Interviewer: How does a binder grip a mostly helical surface where greasy and aromatic side chains sit among charged and polar ones?

Designer: It has to cover the nonpolar groups while leaving the polar ones a partner or access to water. That is the problem facing this 75-residue minibinder against the DUF5615 family PIN-like protein from Acidobacteriaceae bacterium. All structures and binding outcomes here are computed, not measured.

Interviewer: The target sequence is: MKLLFDANLSPRLVDKLLDLFPDSIHLFDLPLPRKAPDQVIWSYAKHNGYSIITTDGDDYPPLTRRYGPPPQVILLESWRYPTKLALELIRANAILIAEFSATSGGLLILRA

The starting binder is: NKLLEKLKELYEKKKRAYEKEGKKKGISLKNFLIIKAAEFFEIVKSYGSKKIEEKLFSFFNQDENFEKFLKEVLQ

Co-folded model of the target and the binder:
Amino acid sequence: MKLLFDANLSPRLVDKLLDLFPDSIHLFDLPLPRKAPDQVIWSYAKHNGYSIITTDGDDYPPLTRRYGPPPQVILLESWRYPTKLALELIRANAILIAEFSATSGGLLILRA
Amino acid sequence: NKLLEKLKELYEKKKRAYEKEGKKKGISLKNFLIIKAAEFFEIVKSYGSKKIEEKLFSFFNQDENFEKFLKEVLQ
């Protein structure tokens, strides 16, 4: 499972999660223009095999709800998580994320 | 119509760029167009039709060809 980390999450999460999610990428490292619409980023994730991880319930979750997975979306419910807490939440739920990746479900919400 | 002409011109320009650069890098035409998609959305958003914008997104989102999208613009 490859993760695409949204702009509100630290790029350091890519390196800190290499053991669990190799080949993951941060939004700023995509070959897309700075002002790419959410629809373009969502379509990029779909066609390149990424699942999107975000803290914003209004950006990618509605697209996957309306159009269906892929891509799957993982929502960290609280945009105020510091990087350390986001890392801990992702690690604590690694089995749940792996189980979710094997389903046809579009949205997984993680709560601290 | 002028929207159709602008979209055709942009598509042909990107298709020519794909044949020069993208094809030999082993990426698909669809992925190349997704990387360049913001210009298409700017044209459609400036025209002001939400329905055409949704059809453009459907083109990028699904395995549809550009000619099907253009026919839907005419309707």
């Amino acid at each position: 499972m490859k993760l695409l980390f949204d702009a509100n999450l630290s790029p350091r999460l890519v390196d800190k999660l290499l053991d669990l999610f190799p080949d993951s990428i941060h939004l700023f490292d995509l070959p897309l223009p700075r002002k790419a619409p959410d629809q373009v980023i969502w379509s990029y994730a779909k066609h390149n095999g990424y699942s999107i991880i975000t803290t914003d319930g209004d950006d990618y979750p509605p697209l996957t709800r309306r159009y269906g997975p892929p891509p799957q979306v993982i929502l960290l419910e609280s945009w105020r998580y510091p990087t350390k807490l986001a890392l801990e939440l992702i690690r604590a739920n690694a089995i749940l994320i792996a189980e979710f990746s094997a389903t046809s479900g579009g949205l997984l919400i993680l709560r601290a | 119509n002028k929207l159709l002409e602008k979209l055709k011109e942009l598509y042909e320009k990107k298709k020519r760029a794909y044949e020069k650069e993208g094809k030999k890098k082993g990426i698909s035409l669809k992925n190349f167009l997704i990387i360049k998609a913001a210009e298409f959305f700017e044209i459609v958003k400036s025209y002001g039709s939400k329905k055409i914008e949704e059809k453009l997104f459907s083109f990028f989102n699904q395995d549809e060809n550009f000619e099907k999208f253009l026919k839907e613009v005419l309707q």

What happens to binding if we go with E53→Y + E54→S in the binder?

Designer: It is predicted to get weaker. Helix 3 loses two negative charges, but neither version has a reliable position on the target, so contacts cannot explain why.

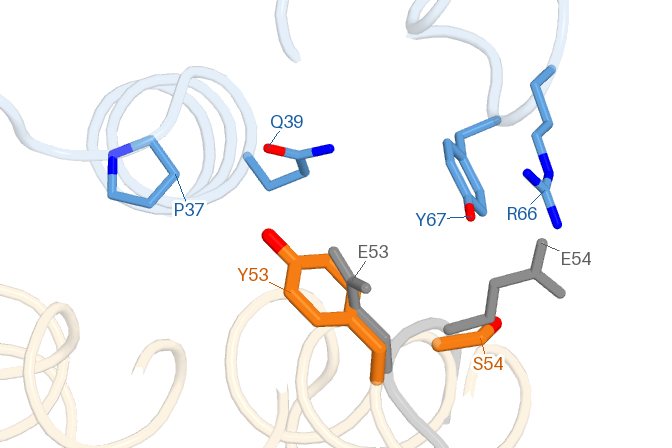
E53→Y + E54→S, with old side chains gray, new ones orange, and target P37, Q39, R66 and Y67 blue. The close-ups each come from a single predicted structure, whose polar contacts are dashed; a bond that most other predictions lack is treated as absent in the text.

Interviewer: Explain what N31→D does to binding.

Designer: It impairs predicted binding. An amide on helix 2 becomes an acid, again with no dependable structure to interpret. The starting design remains the current lead.

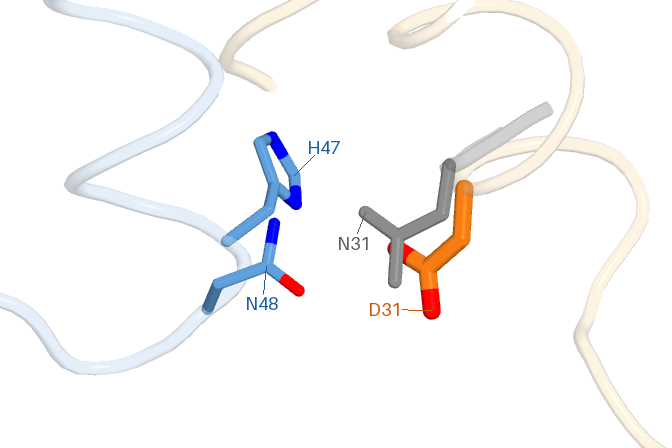
N31→D with target H47 and N48.

Interviewer: Is the K45→F + F60→N variant a weaker or stronger partner?

Designer: Weaker, the prediction suggests. Helix 2 gains a ring and helix 3 loses one, but where either meets the target is unresolved.

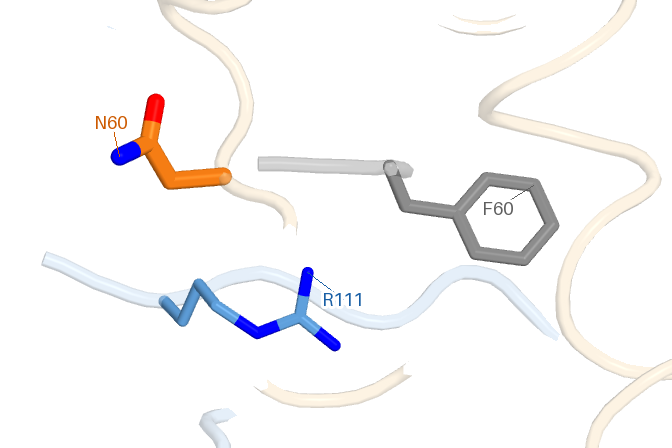
F60→N with target R111, the old binder overlaid on the new pose.

Interviewer: I'm thinking about I34→V + I35→L. Worth it?

Designer: Probably, yes. A large gain is predicted, making this the current lead. The binder now settles into a defined position, with V34 on helix 2 against target S43, Y44 and H47, and L35 against target Y44. A smaller side chain and a shifted branch point may fit these rings better, though neither replacement can take sole credit.

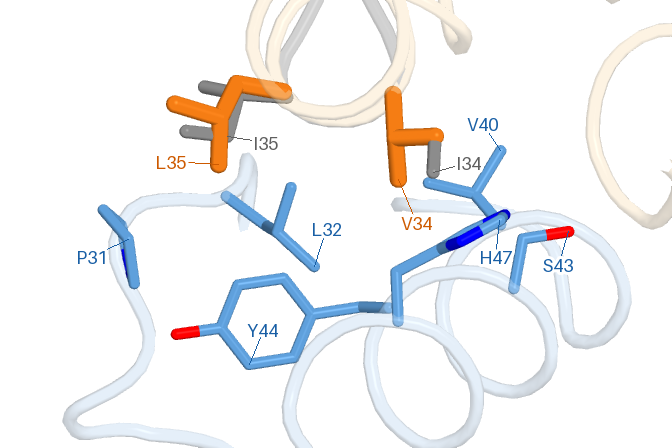
I34→V + I35→L with target residues including S43, Y44 and H47.

Interviewer: Does F57→H + N61→Y improve binding?

Designer: No, it makes predicted binding much worse. On helix 3 of the current lead, F57 nestles among target Q39, W42, L63 and Y67, while N61 meets target W42 and K46. The variant cannot be placed reliably; added polarity at 57 or bulk at 61 could be responsible.

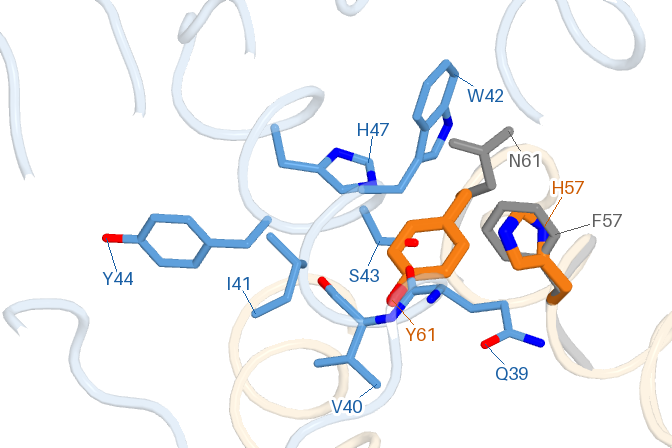
F57→H + N61→Y overlaid on the earlier pose, with target residues including Q39 and W42.

Interviewer: After K45→L, does the binder hold on more or less avidly?

Designer: Far less avidly, as modelled. K45 on helix 2 rests against target P37, and with leucine the docking becomes uncertain. Lysine's reach or charge may matter, but that contact hardly explains so large a loss.

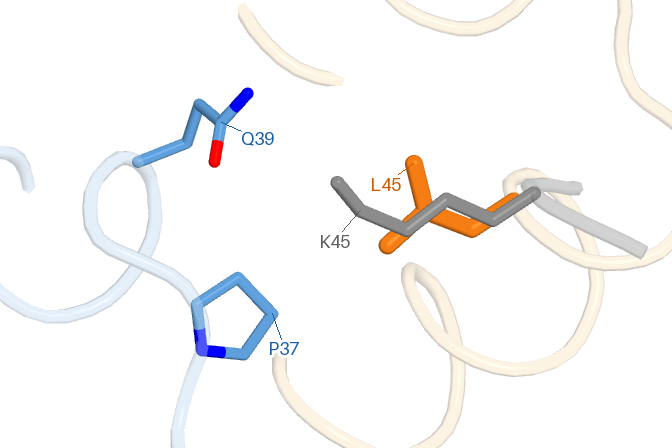
K45→L with target P37 and Q39.

Interviewer: What happens if we go with F57→V?

Designer: Predicted binding gets much weaker, and no clear arrangement survives. Valine is probably too short to span target W42, L63 and Y67 as the ring does.

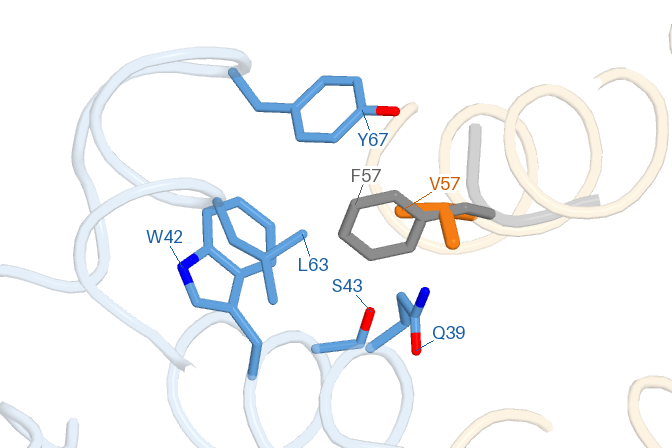
F57→V with target Q39, W42, S43, L63 and Y67.

Interviewer: Explain what L35→I + F57→V does.

Designer: It severely impairs computed binding. Isoleucine returns where L35 meets target Y44, and the complex is unresolved. Since F57→V is so damaging alone, this step says little about position 35.

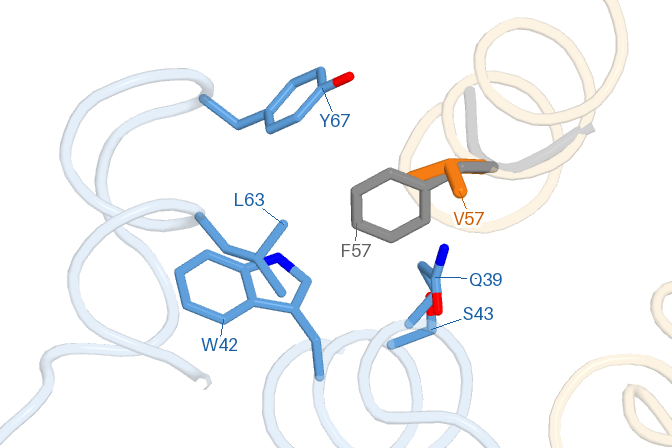
F57→V overlaid on the earlier pose, with target residues including W42 and Y67.

Interviewer: Is A37→G + E54→S a weaker or stronger partner?

Designer: Weaker, by prediction. Binder A37 sits against target V40, which glycine scarcely reaches. Binder E54 forms a salt bridge with target R66, whereas serine only grazes R66 and neighbouring Y67. Either loss could matter, as could glycine's tendency to loosen helices.

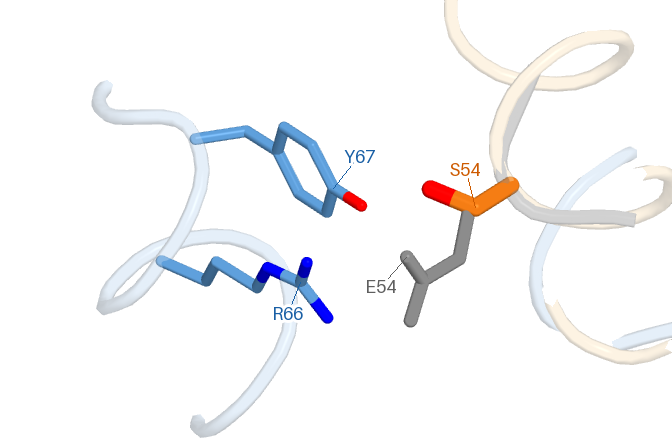
E54→S with target R66 and Y67.

Interviewer: Would K45→Y + F57→Q be worth it?

Designer: Probably not; binding is predicted to fall sharply. The lysine against target P37 and the ring against target W42 and Y67 both go, leaving no trustworthy placement. Both positions are sensitive alone, so either could contribute.

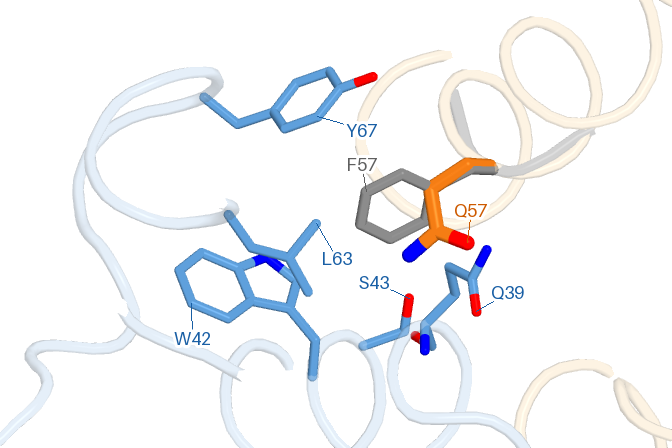
F57→Q overlaid on the earlier pose, with target residues including W42 and Y67.

Interviewer: Does F57→M improve binding?

Designer: No, modelled binding is far worse, with no settled fit. Methionine is hydrophobic and fairly large, which suggests that the patch around target W42 also needs phenylalanine's flat, rigid shape.

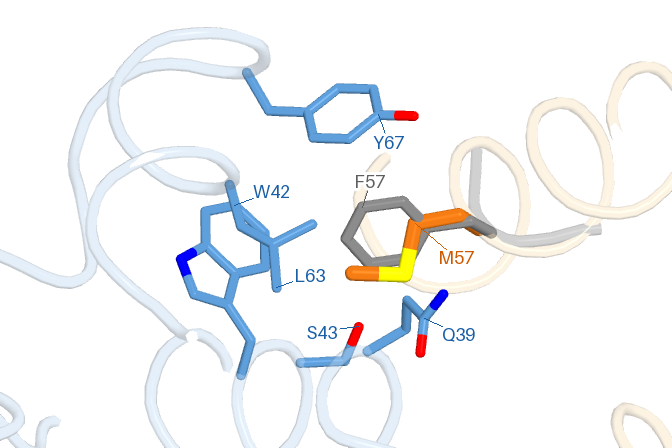
F57→M with target Q39, W42, S43, L63 and Y67.

Interviewer: After K51→E + Q62→N, does it bind more or less avidly?

Designer: More avidly, the prediction says, so this becomes the current lead. In a binder loop, Q62 has no lasting partner, but the shorter N62 hydrogen bonds to target K46. Position 51 on helix 3 makes no consistent contact either way, and binder F57 loses touch with target L63. The new bond is a plausible cause, but this step doesn't separate it from the charge reversal.

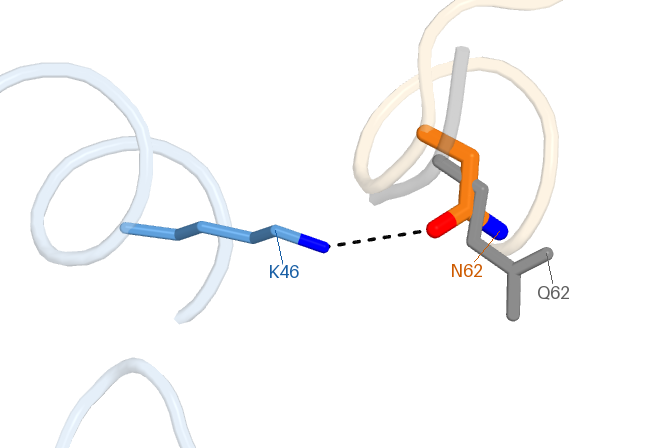
Q62→N with target K46.

Interviewer: What happens to binding with F41→Y?

Designer: It is predicted to improve, and the replacement joins the current lead. Both rings lie against target P37, Q39 and V40 from helix 2. Elsewhere, binder N31 gains packing and a hydrogen bond with target H47, and F57 regains target L63. Meanwhile binder L35 leaves target P31, and N61 loses a hydrogen bond to target W42 and a backbone one to target K46. The hydroxyl has no evident partner, so the benefit may come from a subtle reseating.

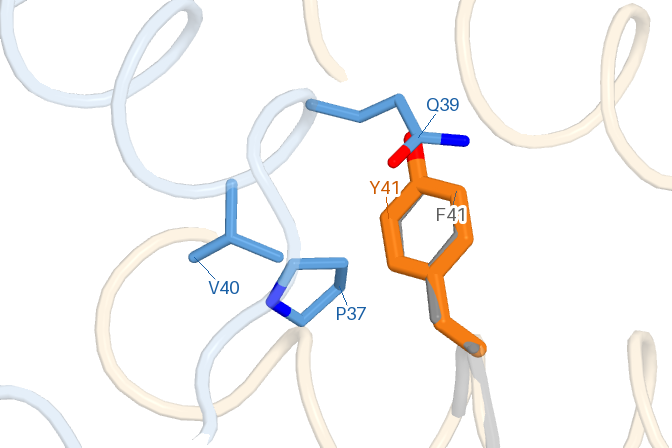
F41→Y with target P37, Q39 and V40.

Interviewer: Explain what L35→E + E53→K does.

Designer: It greatly impairs predicted binding and leaves the docking unclear. A charge replaces the leucine covering target Y44, while lysine replaces the glutamate that hydrogen bonds to target Q39. Burying an acid is costly and lysine's side chain cannot accept that bond, so both are suspects.

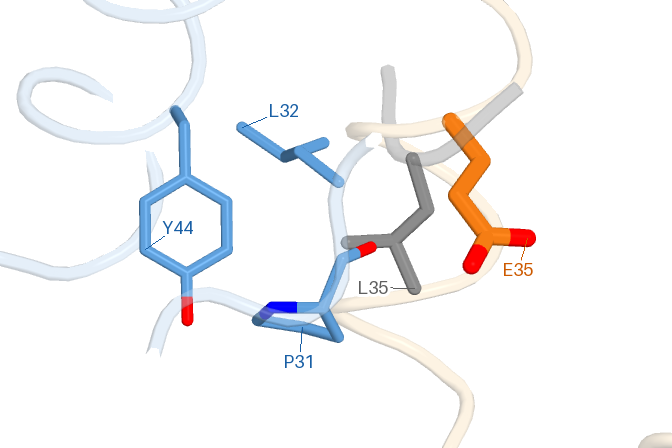
L35→E overlaid on the earlier pose, with target P31, L32 and Y44.

Interviewer: Is Y41→W + F57→Y a weaker or stronger partner?

Designer: Much weaker, as computed, with no convincing placement. Both positions stay aromatic, but tryptophan may crowd target P37 and V40, or the hydroxyl at 57 may fit poorly near target L63 and Y67.

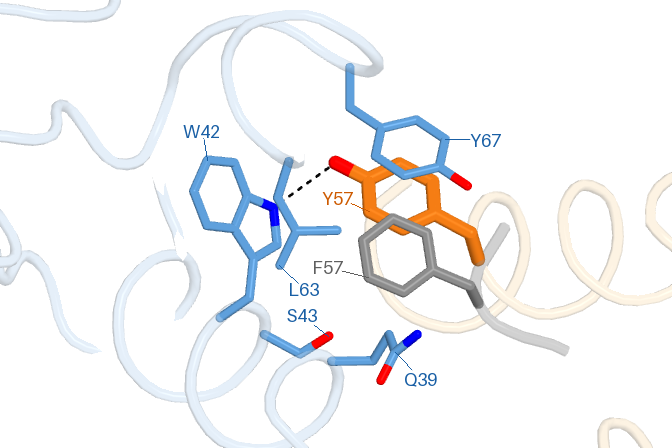
F57→Y with target Q39, W42, S43, L63 and Y67.

Interviewer: How about K45→E + F57→S? Worth it?

Designer: Probably not; a steep fall is expected, and the interface is no longer defined. The charge beside target P37 reverses, and small, polar serine presumably leaves the patch around target W42 uncovered.

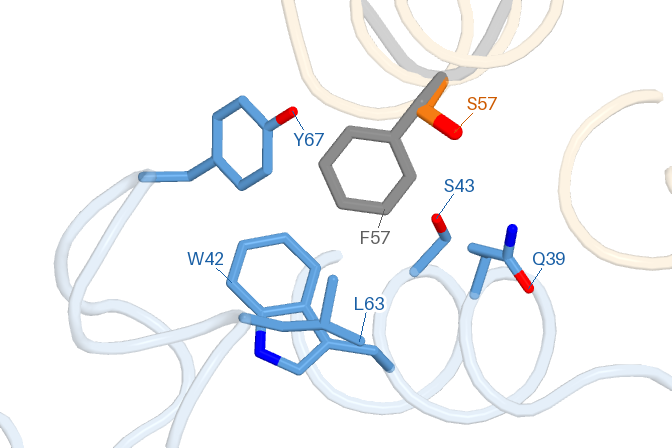
F57→S overlaid on the earlier pose, with target residues including W42 and Y67.

Interviewer: Does E54→F improve binding?

Designer: No, it makes predicted binding worse. The salt bridge to target R66 disappears, and the ring merely brushes target Y67. As a lone replacement, it supports the idea that the charge pair is useful.

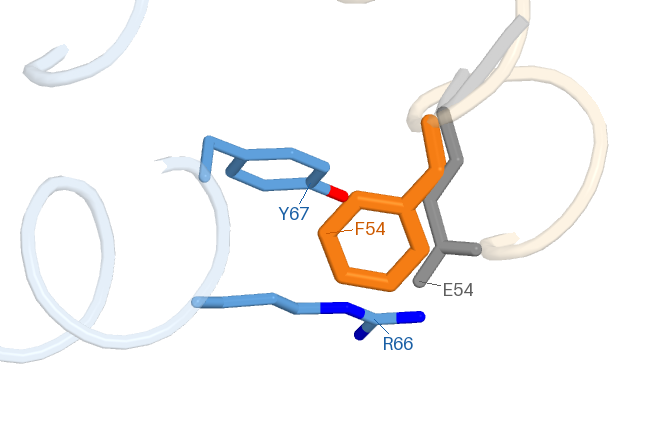
E54→F with target R66 and Y67.

Interviewer: After L35→F + Y41→K, is binding more or less avid?

Designer: Far less avid in the prediction, with the binder's position in doubt. Phenylalanine may be too bulky against target Y44, and lysine lacks tyrosine's broad face for target P37, Q39 and V40.

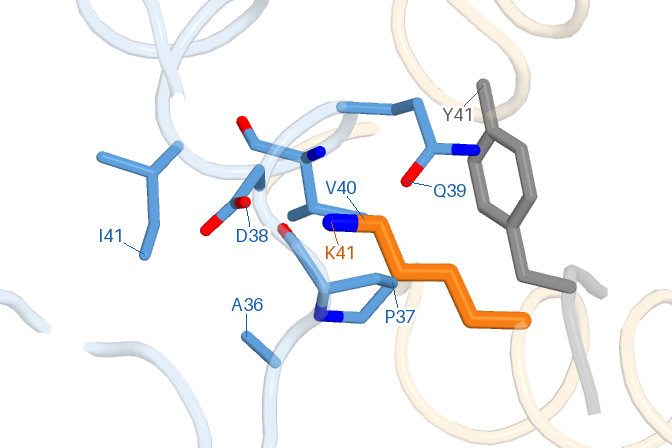
Y41→K overlaid on the earlier pose, with target residues including P37, Q39 and V40.

Interviewer: What happens if we go with K45→V + E54→L?

Designer: Computed binding gets much weaker, and no reliable complex emerges. Leucine cannot form a salt bridge with target R66, and valine may fall short of target P37.

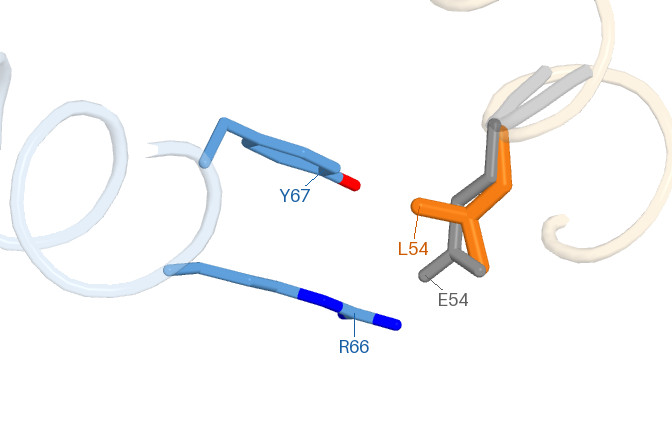
E54→L overlaid on the earlier pose, with target R66 and Y67.

Interviewer: Which design comes out best overall?

Designer: The one carrying I34→V + I35→L + F41→Y + K51→E + Q62→N. It has a confidently modelled interface and is predicted to bind far better than the start.

Its sequence is: NKLLEKLKELYEKKKRAYEKEGKKKGISLKNFLVLKAAEFYEIVKSYGSKEIEEKLFSFFNNDENFEKFLKEVLQ

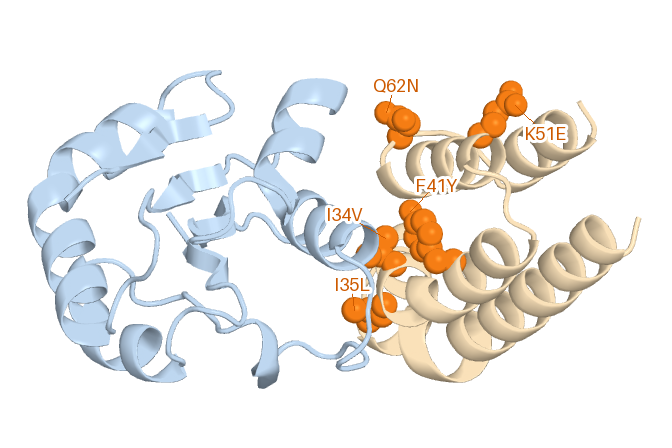
The final complex, target pale blue and binder pale orange, with side chains that differ from the start as orange spheres.

Interviewer: So what does this target want from a binder?

Designer: The predictions favor closely fitted nonpolar contacts from two helices. On helix 3, that means phenylalanine at 57 against target Q39, W42, L63 and Y67. On helix 2, it means V34 and L35 together over target Y44, alanine at 37 against target V40, and tyrosine at 41 and lysine at 45 beside target P37.

Polar partners complete the favored interface: binder E54 with target R66, E53 with target Q39, N31 with target H47, and N61 with target S43. Binder F60 adds a backbone hydrogen bond to target H47. E51 and N62 help as a pair, though the bond to target K46 is not evident in the final model.

The predictions argue against trading the ring at 57 for an aliphatic chain, or making 45 or 54 hydrophobic. Charges at 35 or 41 and glycine at 37 also look unfavorable, although that evidence comes only from paired replacements.